Side-chain choices in a nanobody against a RelE/StbE family toxin

The starting design was a 123-residue nanobody (VHH), modelled with all three CDRs and part of its framework against an addiction module RelE/StbE family toxin from Azospirillaceae.

Target sequence: MKVRWTRPATRNLMDIHDYLSQFNSAAALKLVKSLRAQAQGLGSHPQKGRQGRINGTRELVISGADFIIAYQITENSVDILAIRHTARDWPARLDR

Starting nanobody: EVQLVESGGGVVQPGRSLRLSCAASGFTISNYAVHWVRQAPGKGLEWIGNIYNLGVTFYNPSLKSLVTISRDDSTNTLYLQMNSLRAEDTAIYYCARADYSDPDYSGNGFAYWGKGTLVTVSS

Predicted complex (target, then binder):
Amino acid sequence: MKVRWTRPATRNLMDIHDYLSQFNSAAALKLVKSLRAQAQGLGSHPQKGRQGRINGTRELVISGADFIIAYQITENSVDILAIRHTARDWPARLDR
Amino acid sequence: EVQLVESGGGVVQPGRSLRLSCAASGFTISNYAVHWVRQAPGKGLEWIGNIYNLGVTFYNPSLKSLVTISRDDSTNTLYLQMNSLRAEDTAIYYCARADYSDPDYSGNGFAYWGKGTLVTVSS
Repeated sequence: MKVRWTRPATRNLMDIHDYLSQFNSAAALKLVKSLRAQAQGLGSHPQKGRQGRINGTRELVISGADFIIAYQITENSVDILAIRHTARDWPARLDR
Repeated sequence: EVQLVESGGGVVQPGRSLRLSCAASGFTISNYAVHWVRQAPGKGLEWIGNIYNLGVTFYNPSLKSLVTISRDDSTNTLYLQMNSLRAEDTAIYYCARADYSDPDYSGNGFAYWGKGTLVTVSS
């Protein structure tokens, strides 16, 4: 299936790159390339993610990097809706 | 069950180096982001850094010149190398991992923690 990127998802990926580049720019680029590749892979395996928090959406958990890719499946495409970190204040805040 | 067990703590002199280990069981360490965190006496938790499944690492900027995180996938073990230790590095050191099994996960931080290993930097 065709993979479509929404403007919010594209902005999320750019923001992740910009934020993480403050810590390690080479690592940030490698991570962003991996997130993009995994999102593109949903075109071949649209059912790979779990049922999402919002009705009608799905979520691909990126356990190796603490990110979630939110998407939906339409008749003709997989639409990438958002990419978010699994912790809301990561890495600035830790709970125990 | 997921378990994390830290080791390698002890009493060290200022200026020395120390390597801590975190043995993981119940999951394959190379499939998860895993983190080092510490807590000095009477203080809150301080994030040290992490390693992702891609092998890339991110560090707390205040510590990045002093620490190195690595992983041995064949032994399912995470390492923290600390150099030029100072008295303020005295803390309990933990390894930690998030829980991805709950789609309603709303917590900030980590669901799985080790019991910690104490490092005391003392002359």

Every structure and outcome here was computed, and none was measured. Numbering is sequential along each chain and follows no antibody scheme.

CDR1 lay along target residues S63 to D66, held largely by backbone hydrogen bonds. CDR2 covered the mostly helical target surface from L20 to L31, CDR3 placed Y100 among target V61, S63, D66 and T86, and the framework reached target F23, P91 and L94. Each trial mutated the best nanobody so far, called the template, and was compared with it.

Trial 1 was F58I, at a CDR2 phenylalanine that rested against target L20, F23, N24 and A27. The modelled interaction got weaker. The variant could not be placed reliably, but a shorter, beta-branched side chain may be unable to span that patch.

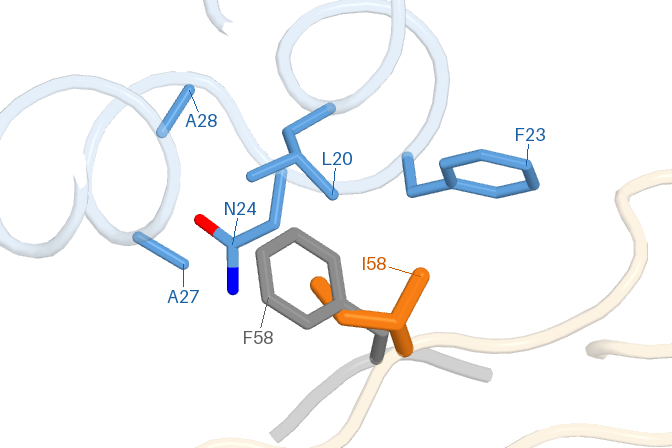
F58I near target L20, F23, N24 and A27, with the old side chain gray, the new one orange and target residues blue. Only one of the repeated predictions is pictured each time, with dashes for its possible hydrogen bonds; only those that persist from model to model count as bonds in the text.

Trial 2 combined N31K/V56I. In CDR1, N31 hydrogen-bonded through its backbone to target S63 and G64, while V56 in CDR2 touched target A27. The predicted effect was neutral, so the template stayed. K31 kept the bonds, as main-chain contacts often allow. I56 extended to target K30 and L31, but binder L54 lost its hydrogen bond to K30, perhaps cancelling any benefit.

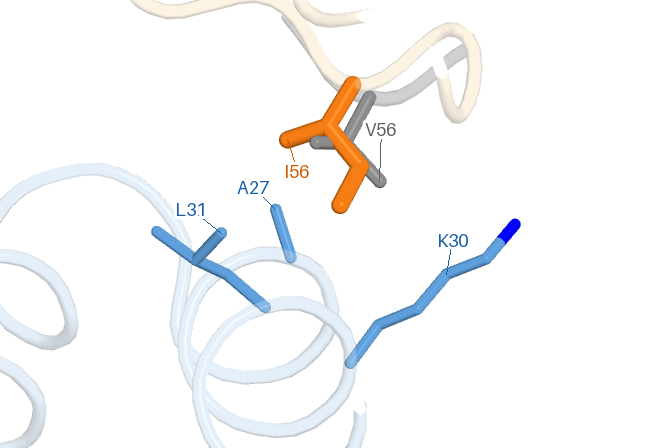
V56I beside target A27, K30 and L31.

Trial 3 was A33R/N108W. A33 in CDR1 paired its backbone with that of target S63 and sat against A65, and N108 in CDR3 grazed target R88 and L94. The predicted effect was negative. No dependable binding geometry emerged, and either large replacement could have crowded the interface.

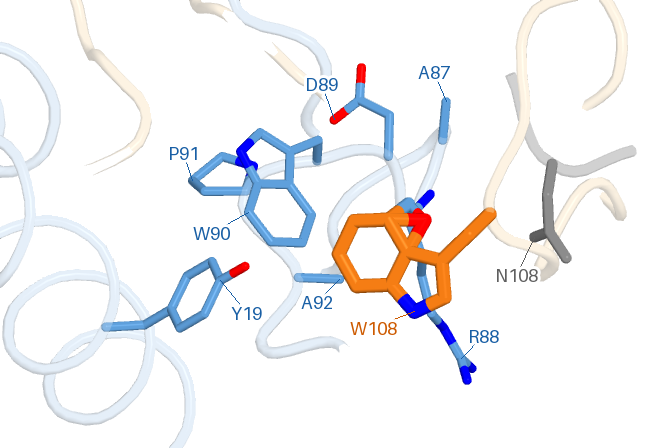
N108W with target Y19 and the stretch from A87 to A92.

Trial 4, A33M, changed only that alanine next to target S63 and A65. This weakened the modelled interaction and left the nanobody's placement uncertain. Taken with the arginine variant, it suggests little room for a long side chain where the backbones meet.

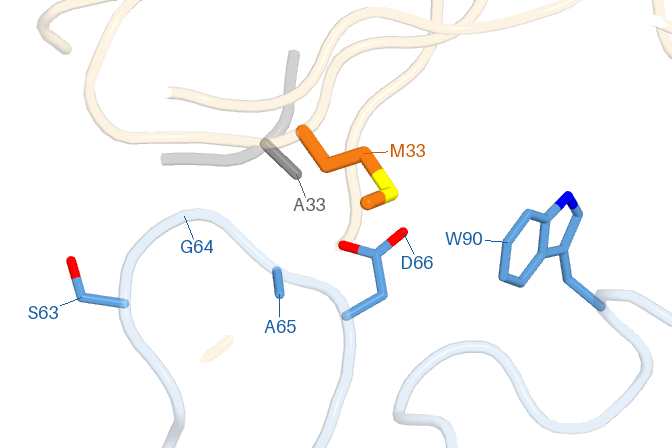
A33M beside target S63 to D66 and W90.

Trial 5 made T57A in CDR2, where the threonine only brushed target N24 and A27. The predicted effect was negative, with no trustworthy arrangement of the complex. Such faint contacts do not explain the result, though threonine may have supported the local backbone shape.

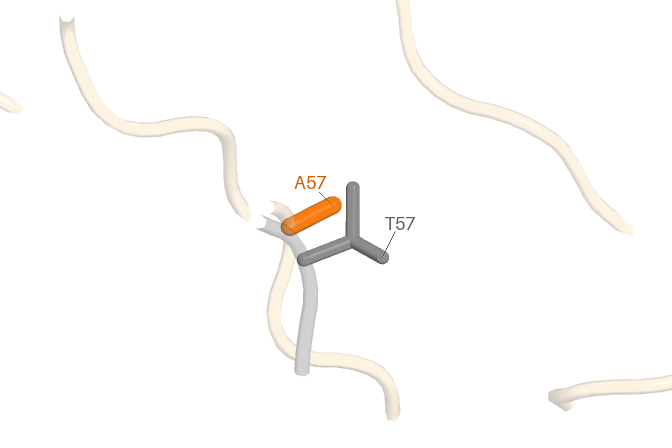
T57A, with no target residue near enough to be drawn.

Trial 6 paired F58M/Y105L. F58 covered target L20, F23, N24 and A27, whereas Y105 in CDR3 had no consistent partner. The modelled interaction was about as strong as before, and neither mutation was kept. M58 held the same patch except for F23, and L105 skimmed target T86. Binder Y52 lost contact with target G64, and binder L54 its hydrogen bond to K30. Flexible methionine probably substitutes for the ring better than isoleucine does.

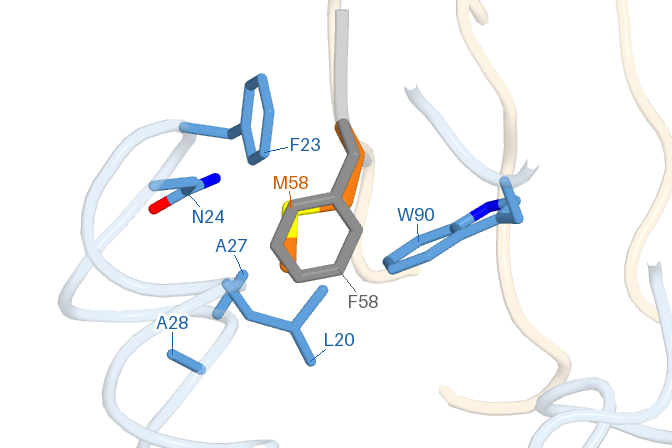
F58M among target L20, F23, N24, A27 and W90.

Trial 7, Y52L/F58I, replaced two CDR2 aromatics: Y52, which lay against target L31, G64, A65 and W90, and F58 on the patch around target L20. The modelled interaction became weaker, and no clear binding mode was found. F58I had been unfavorable alone, so this says little about leucine at 52.

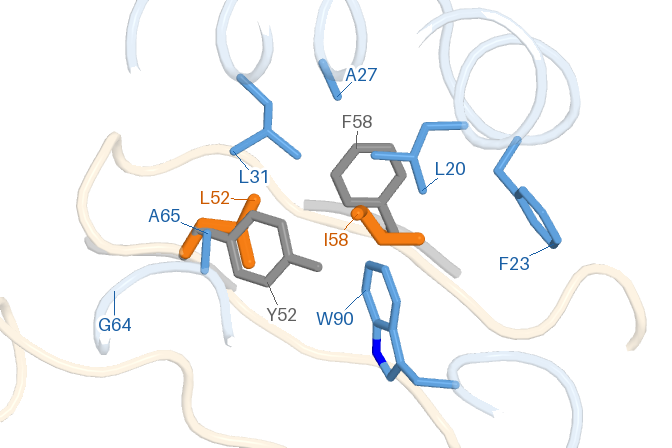
Y52L and F58I with target L20, F23, A27, L31, A65 and W90.

Trial 8 was D102G/Y105E in CDR3. D102 had marginal contact with target R50, and Y105 had no steady contact. Their predicted effect was negative, without a reliable structure to interpret. Glycine may have loosened the loop, or the relocated negative charge may have been poorly placed.

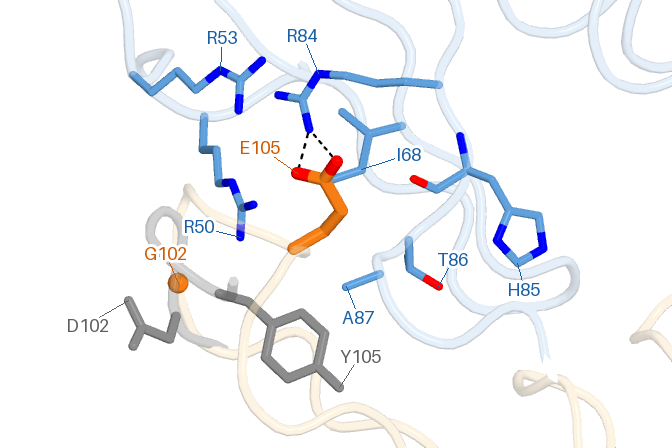
D102G and Y105E near target R50, R53 and R84 to A87.

Trial 9 introduced L54I/N108Y. L54 in CDR2 touched target K30 and hydrogen-bonded to it through the backbone, while N108 grazed target R88 and L94. The modelled interaction got stronger, and this variant became the template. I54 gave up that bond but nestled against target K30, L31 and S34, and Y108 formed a backbone hydrogen bond with target T86. Binder Y100 gained a bond to T86 and lost one to the S63 backbone. A better fit to the helix is plausible, although the mutations were not tested separately.

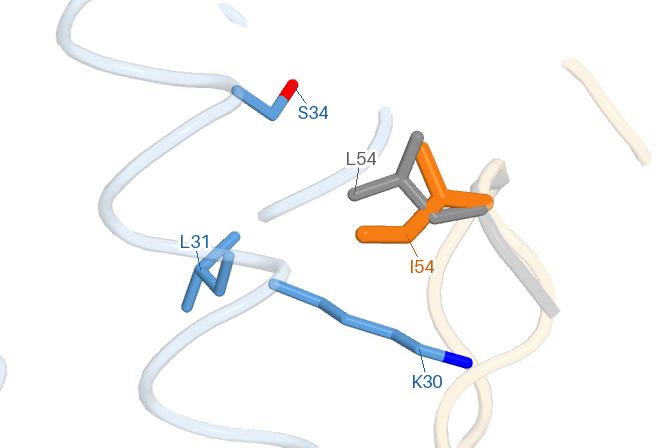
L54I beside target K30, L31 and S34.

Trial 10 was V56A/P103N. V56 now touched target A27 and K30, and P103 in CDR3 leaned on target R50. The predicted effect was neutral, leaving the template in place. A56 retained only A27, N103 had no stable partner, and binder Y100 lost its bond to target T86, while binder Y105 reached target R53. The lost contacts were apparently dispensable or compensated.

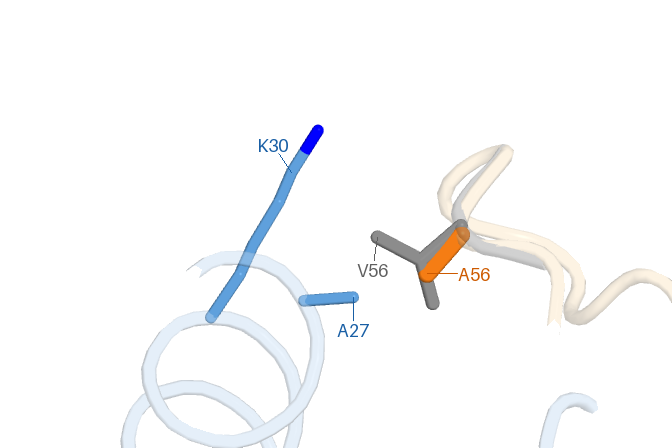
V56A next to target A27 and K30.

Trial 11 tested Y52D/G107K. Y52 lay on target L31, G64 and A65, and G107 in CDR3 lightly contacted target T86 and A87. The modelled interaction got much weaker, and the complex could not be modelled with confidence. Burying a carboxylate against a largely nonpolar surface is a likely cost, but the lysine may have contributed.

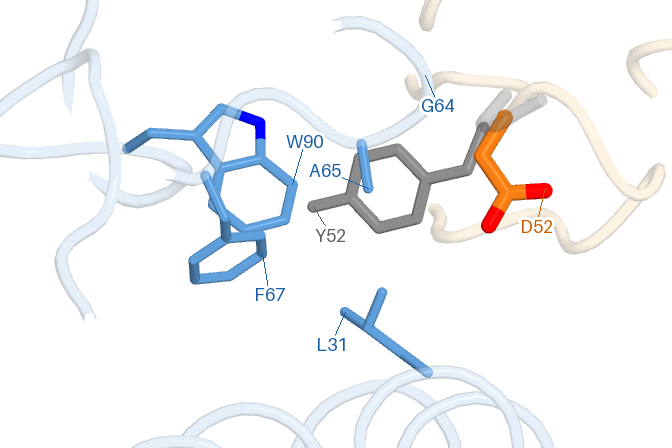
Y52D among target L31, G64, A65, F67 and W90.

Trial 12, Y52F, removed just the hydroxyl from the same ring over target L31, G64 and A65. Predicted strength was essentially unchanged, and the template kept tyrosine. F52 preserved those contacts and, along with binder H35, touched target W90, while binder Y108 lost its bond to target T86. The hydroxyl therefore seemed unnecessary.

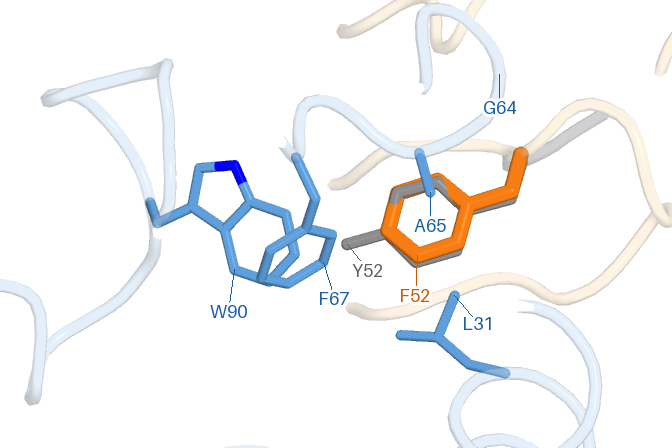
Y52F with target L31, G64, A65, F67 and W90.

Trial 13 was N50T/Y52I, changing that tyrosine together with a CDR2 asparagine at the edge of target W90. The predicted effect was again neutral, and the pair was not carried forward. I52 kept target L31 and A65, and binder T50, H35 and F110 settled against W90. Binder A33 gained a backbone bond to target G64, while binder V56 lost target K30 and Y108 lost its bond to T86. An aliphatic residue could apparently serve at 52, at least alongside T50.

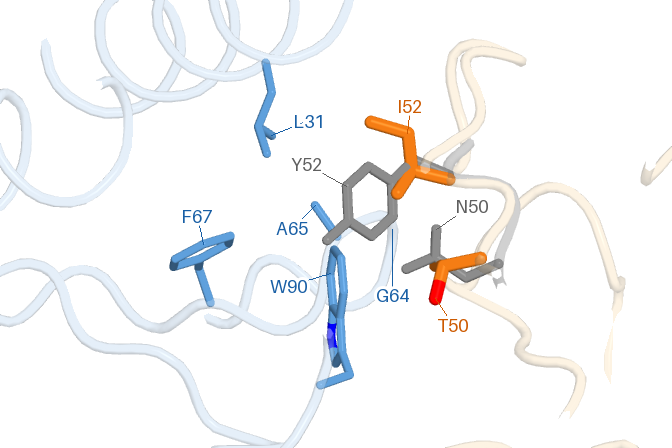
N50T and Y52I near target L31, A65, F67 and W90.

Trial 14 made N31M/Y108N. Both old residues used backbone hydrogen bonds, N31 to target S63 and G64, and Y108 to target T86. The predicted effect was positive, giving a new template with the original asparagine back at 108. M31 kept the backbone bonds, and N108 only brushed target T86 and R88. Binder Y100 lost its bond to T86, and binder P103 its contact with target R50. These contacts do not explain the gain, but the tyrosine from trial 9 was evidently not required.

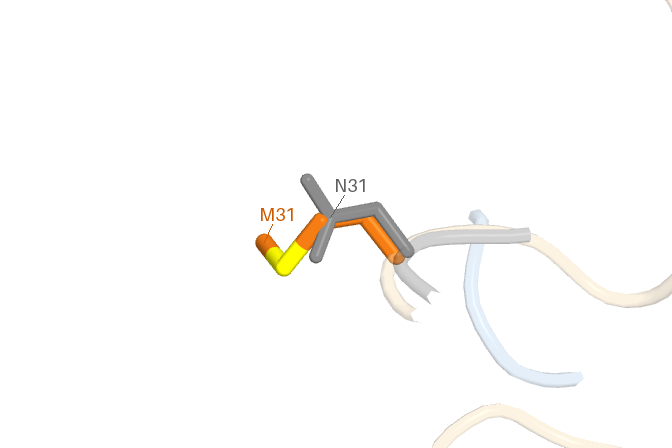
N31M, with no target residue within drawing distance.

Trial 15 was S101D, at a CDR3 serine in slight contact with target R50. The modelled interaction weakened. D101 engaged R50 no more closely, despite their opposite charges. Binder D104 formed a salt bridge with target R53, binder P103 also met R53, and binder W47 touched target P91, but binder Y105 left target T86. The added charge may have shifted an already acidic loop into a less favorable arrangement.

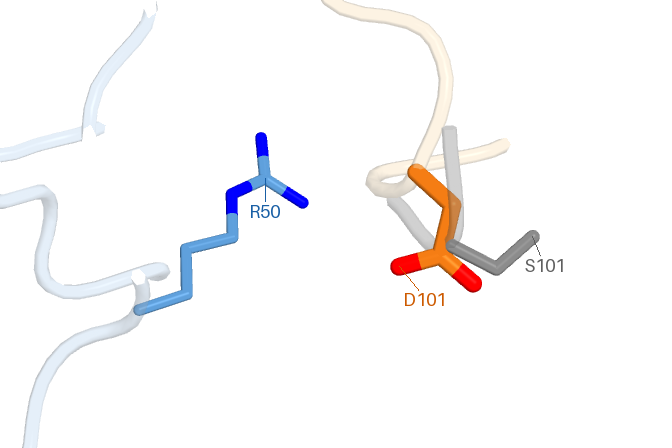
S101D beside target R50.

Trial 16, G107R/G109P, replaced two CDR3 glycines. G107 shared a backbone hydrogen bond with target R88, and G109 just reached target A87. There was no appreciable change in the modelled interaction, so both glycines stayed. R107 lost the bond and sat near the like charge of target R53, while P109 rested on A87. Binder H35 and F110 picked up target W90 and L94, respectively. The extra packing may have offset the repulsion.

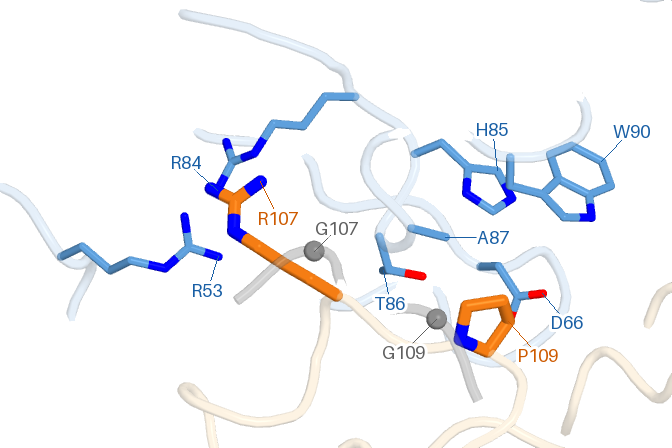
G107R and G109P near target R53, D66, T86, A87 and W90.

Trial 17 was A98R, at the base of CDR3, where alanine scarcely reached target D66 and T86. The modelled interaction grew stronger, and the mutation joined the template. R98 lay against D66 and formed a salt bridge with it, although binder F58 lost target F23 and binder Y105 lost T86. As the only mutation, it gets the credit, probably because arginine had both the reach and the charge to engage the aspartate.

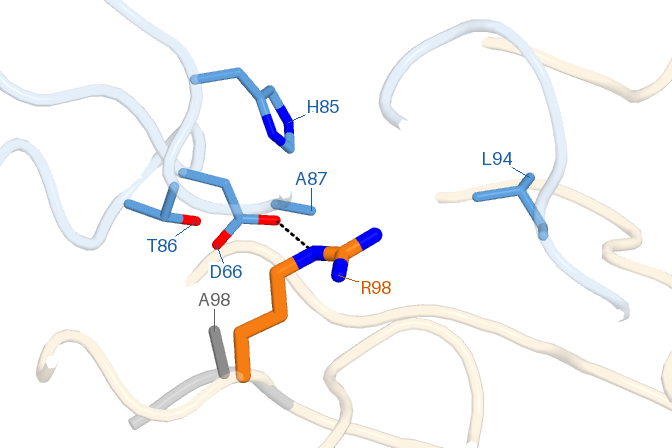
A98R with target D66, H85, T86, A87 and L94.

Trial 18 combined N53F/F58L in CDR2. N53 touched target G64 and shared a backbone hydrogen bond with it, and F58 covered target L20, N24 and A27. The predicted effect was strongly negative. F53 kept the bond and added contacts with target I62 and A65, but L58 touched only target F23, and binder I54 lost target S34. CDR2 may have been dislodged from its seat on the helices, by either mutation or both.

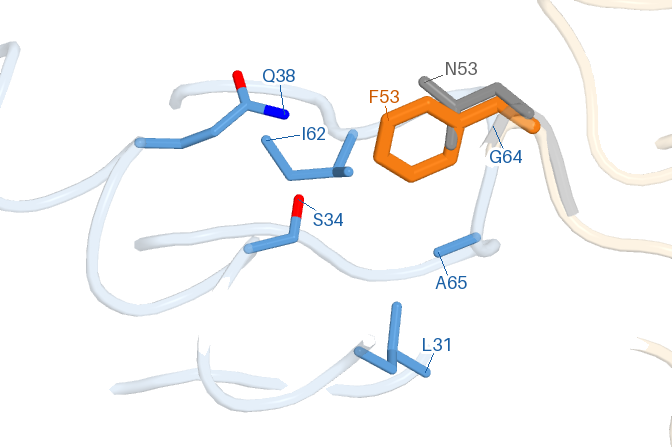
N53F among target L31, S34, Q38, I62, G64 and A65.

The best design overall came from trial 17 and carried N31M/L54I/A98R relative to the start. Its modelled interaction was much stronger than the starting design's, with moderate confidence in the predicted interface.

Final nanobody: EVQLVESGGGVVQPGRSLRLSCAASGFTISMYAVHWVRQAPGKGLEWIGNIYNIGVTFYNPSLKSLVTISRDDSTNTLYLQMNSLRAEDTAIYYCARRDYSDPDYSGNGFAYWGKGTLVTVSS

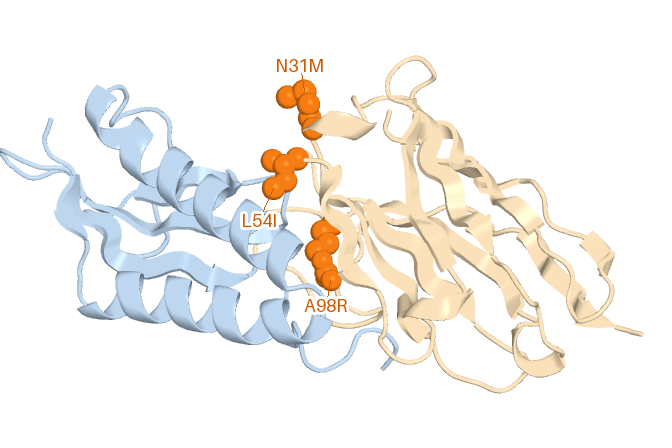
The final complex, with the target pale blue, the nanobody pale orange and side chains that differ from the start as orange spheres.

Against this target, the predictions favored a binder that holds the S63 to A65 loop through the backbones of its residues 31, 33 and 53, and surrounds target D66 with hydrogen bonds from H35 and Y100 and a salt bridge from R98. Binder position 33 did best as alanine. Position 31 kept its backbone bonds with varied side chains, and was methionine in the best design.

On the target's helical face, they favored hydrophobic CDR2 side chains of suitable shape: isoleucine at 54, though it was never tested alone, phenylalanine or possibly methionine at 58, and tyrosine or phenylalanine at 52, or isoleucine there alongside T50. Position 56 appeared tolerant of size. They argued against bulk at 33, isoleucine at 58, alanine at 57 and aspartate at 101. The largest predicted losses came from Y52D/G107K and N53F/F58L, so those pairs are the clearest things to avoid.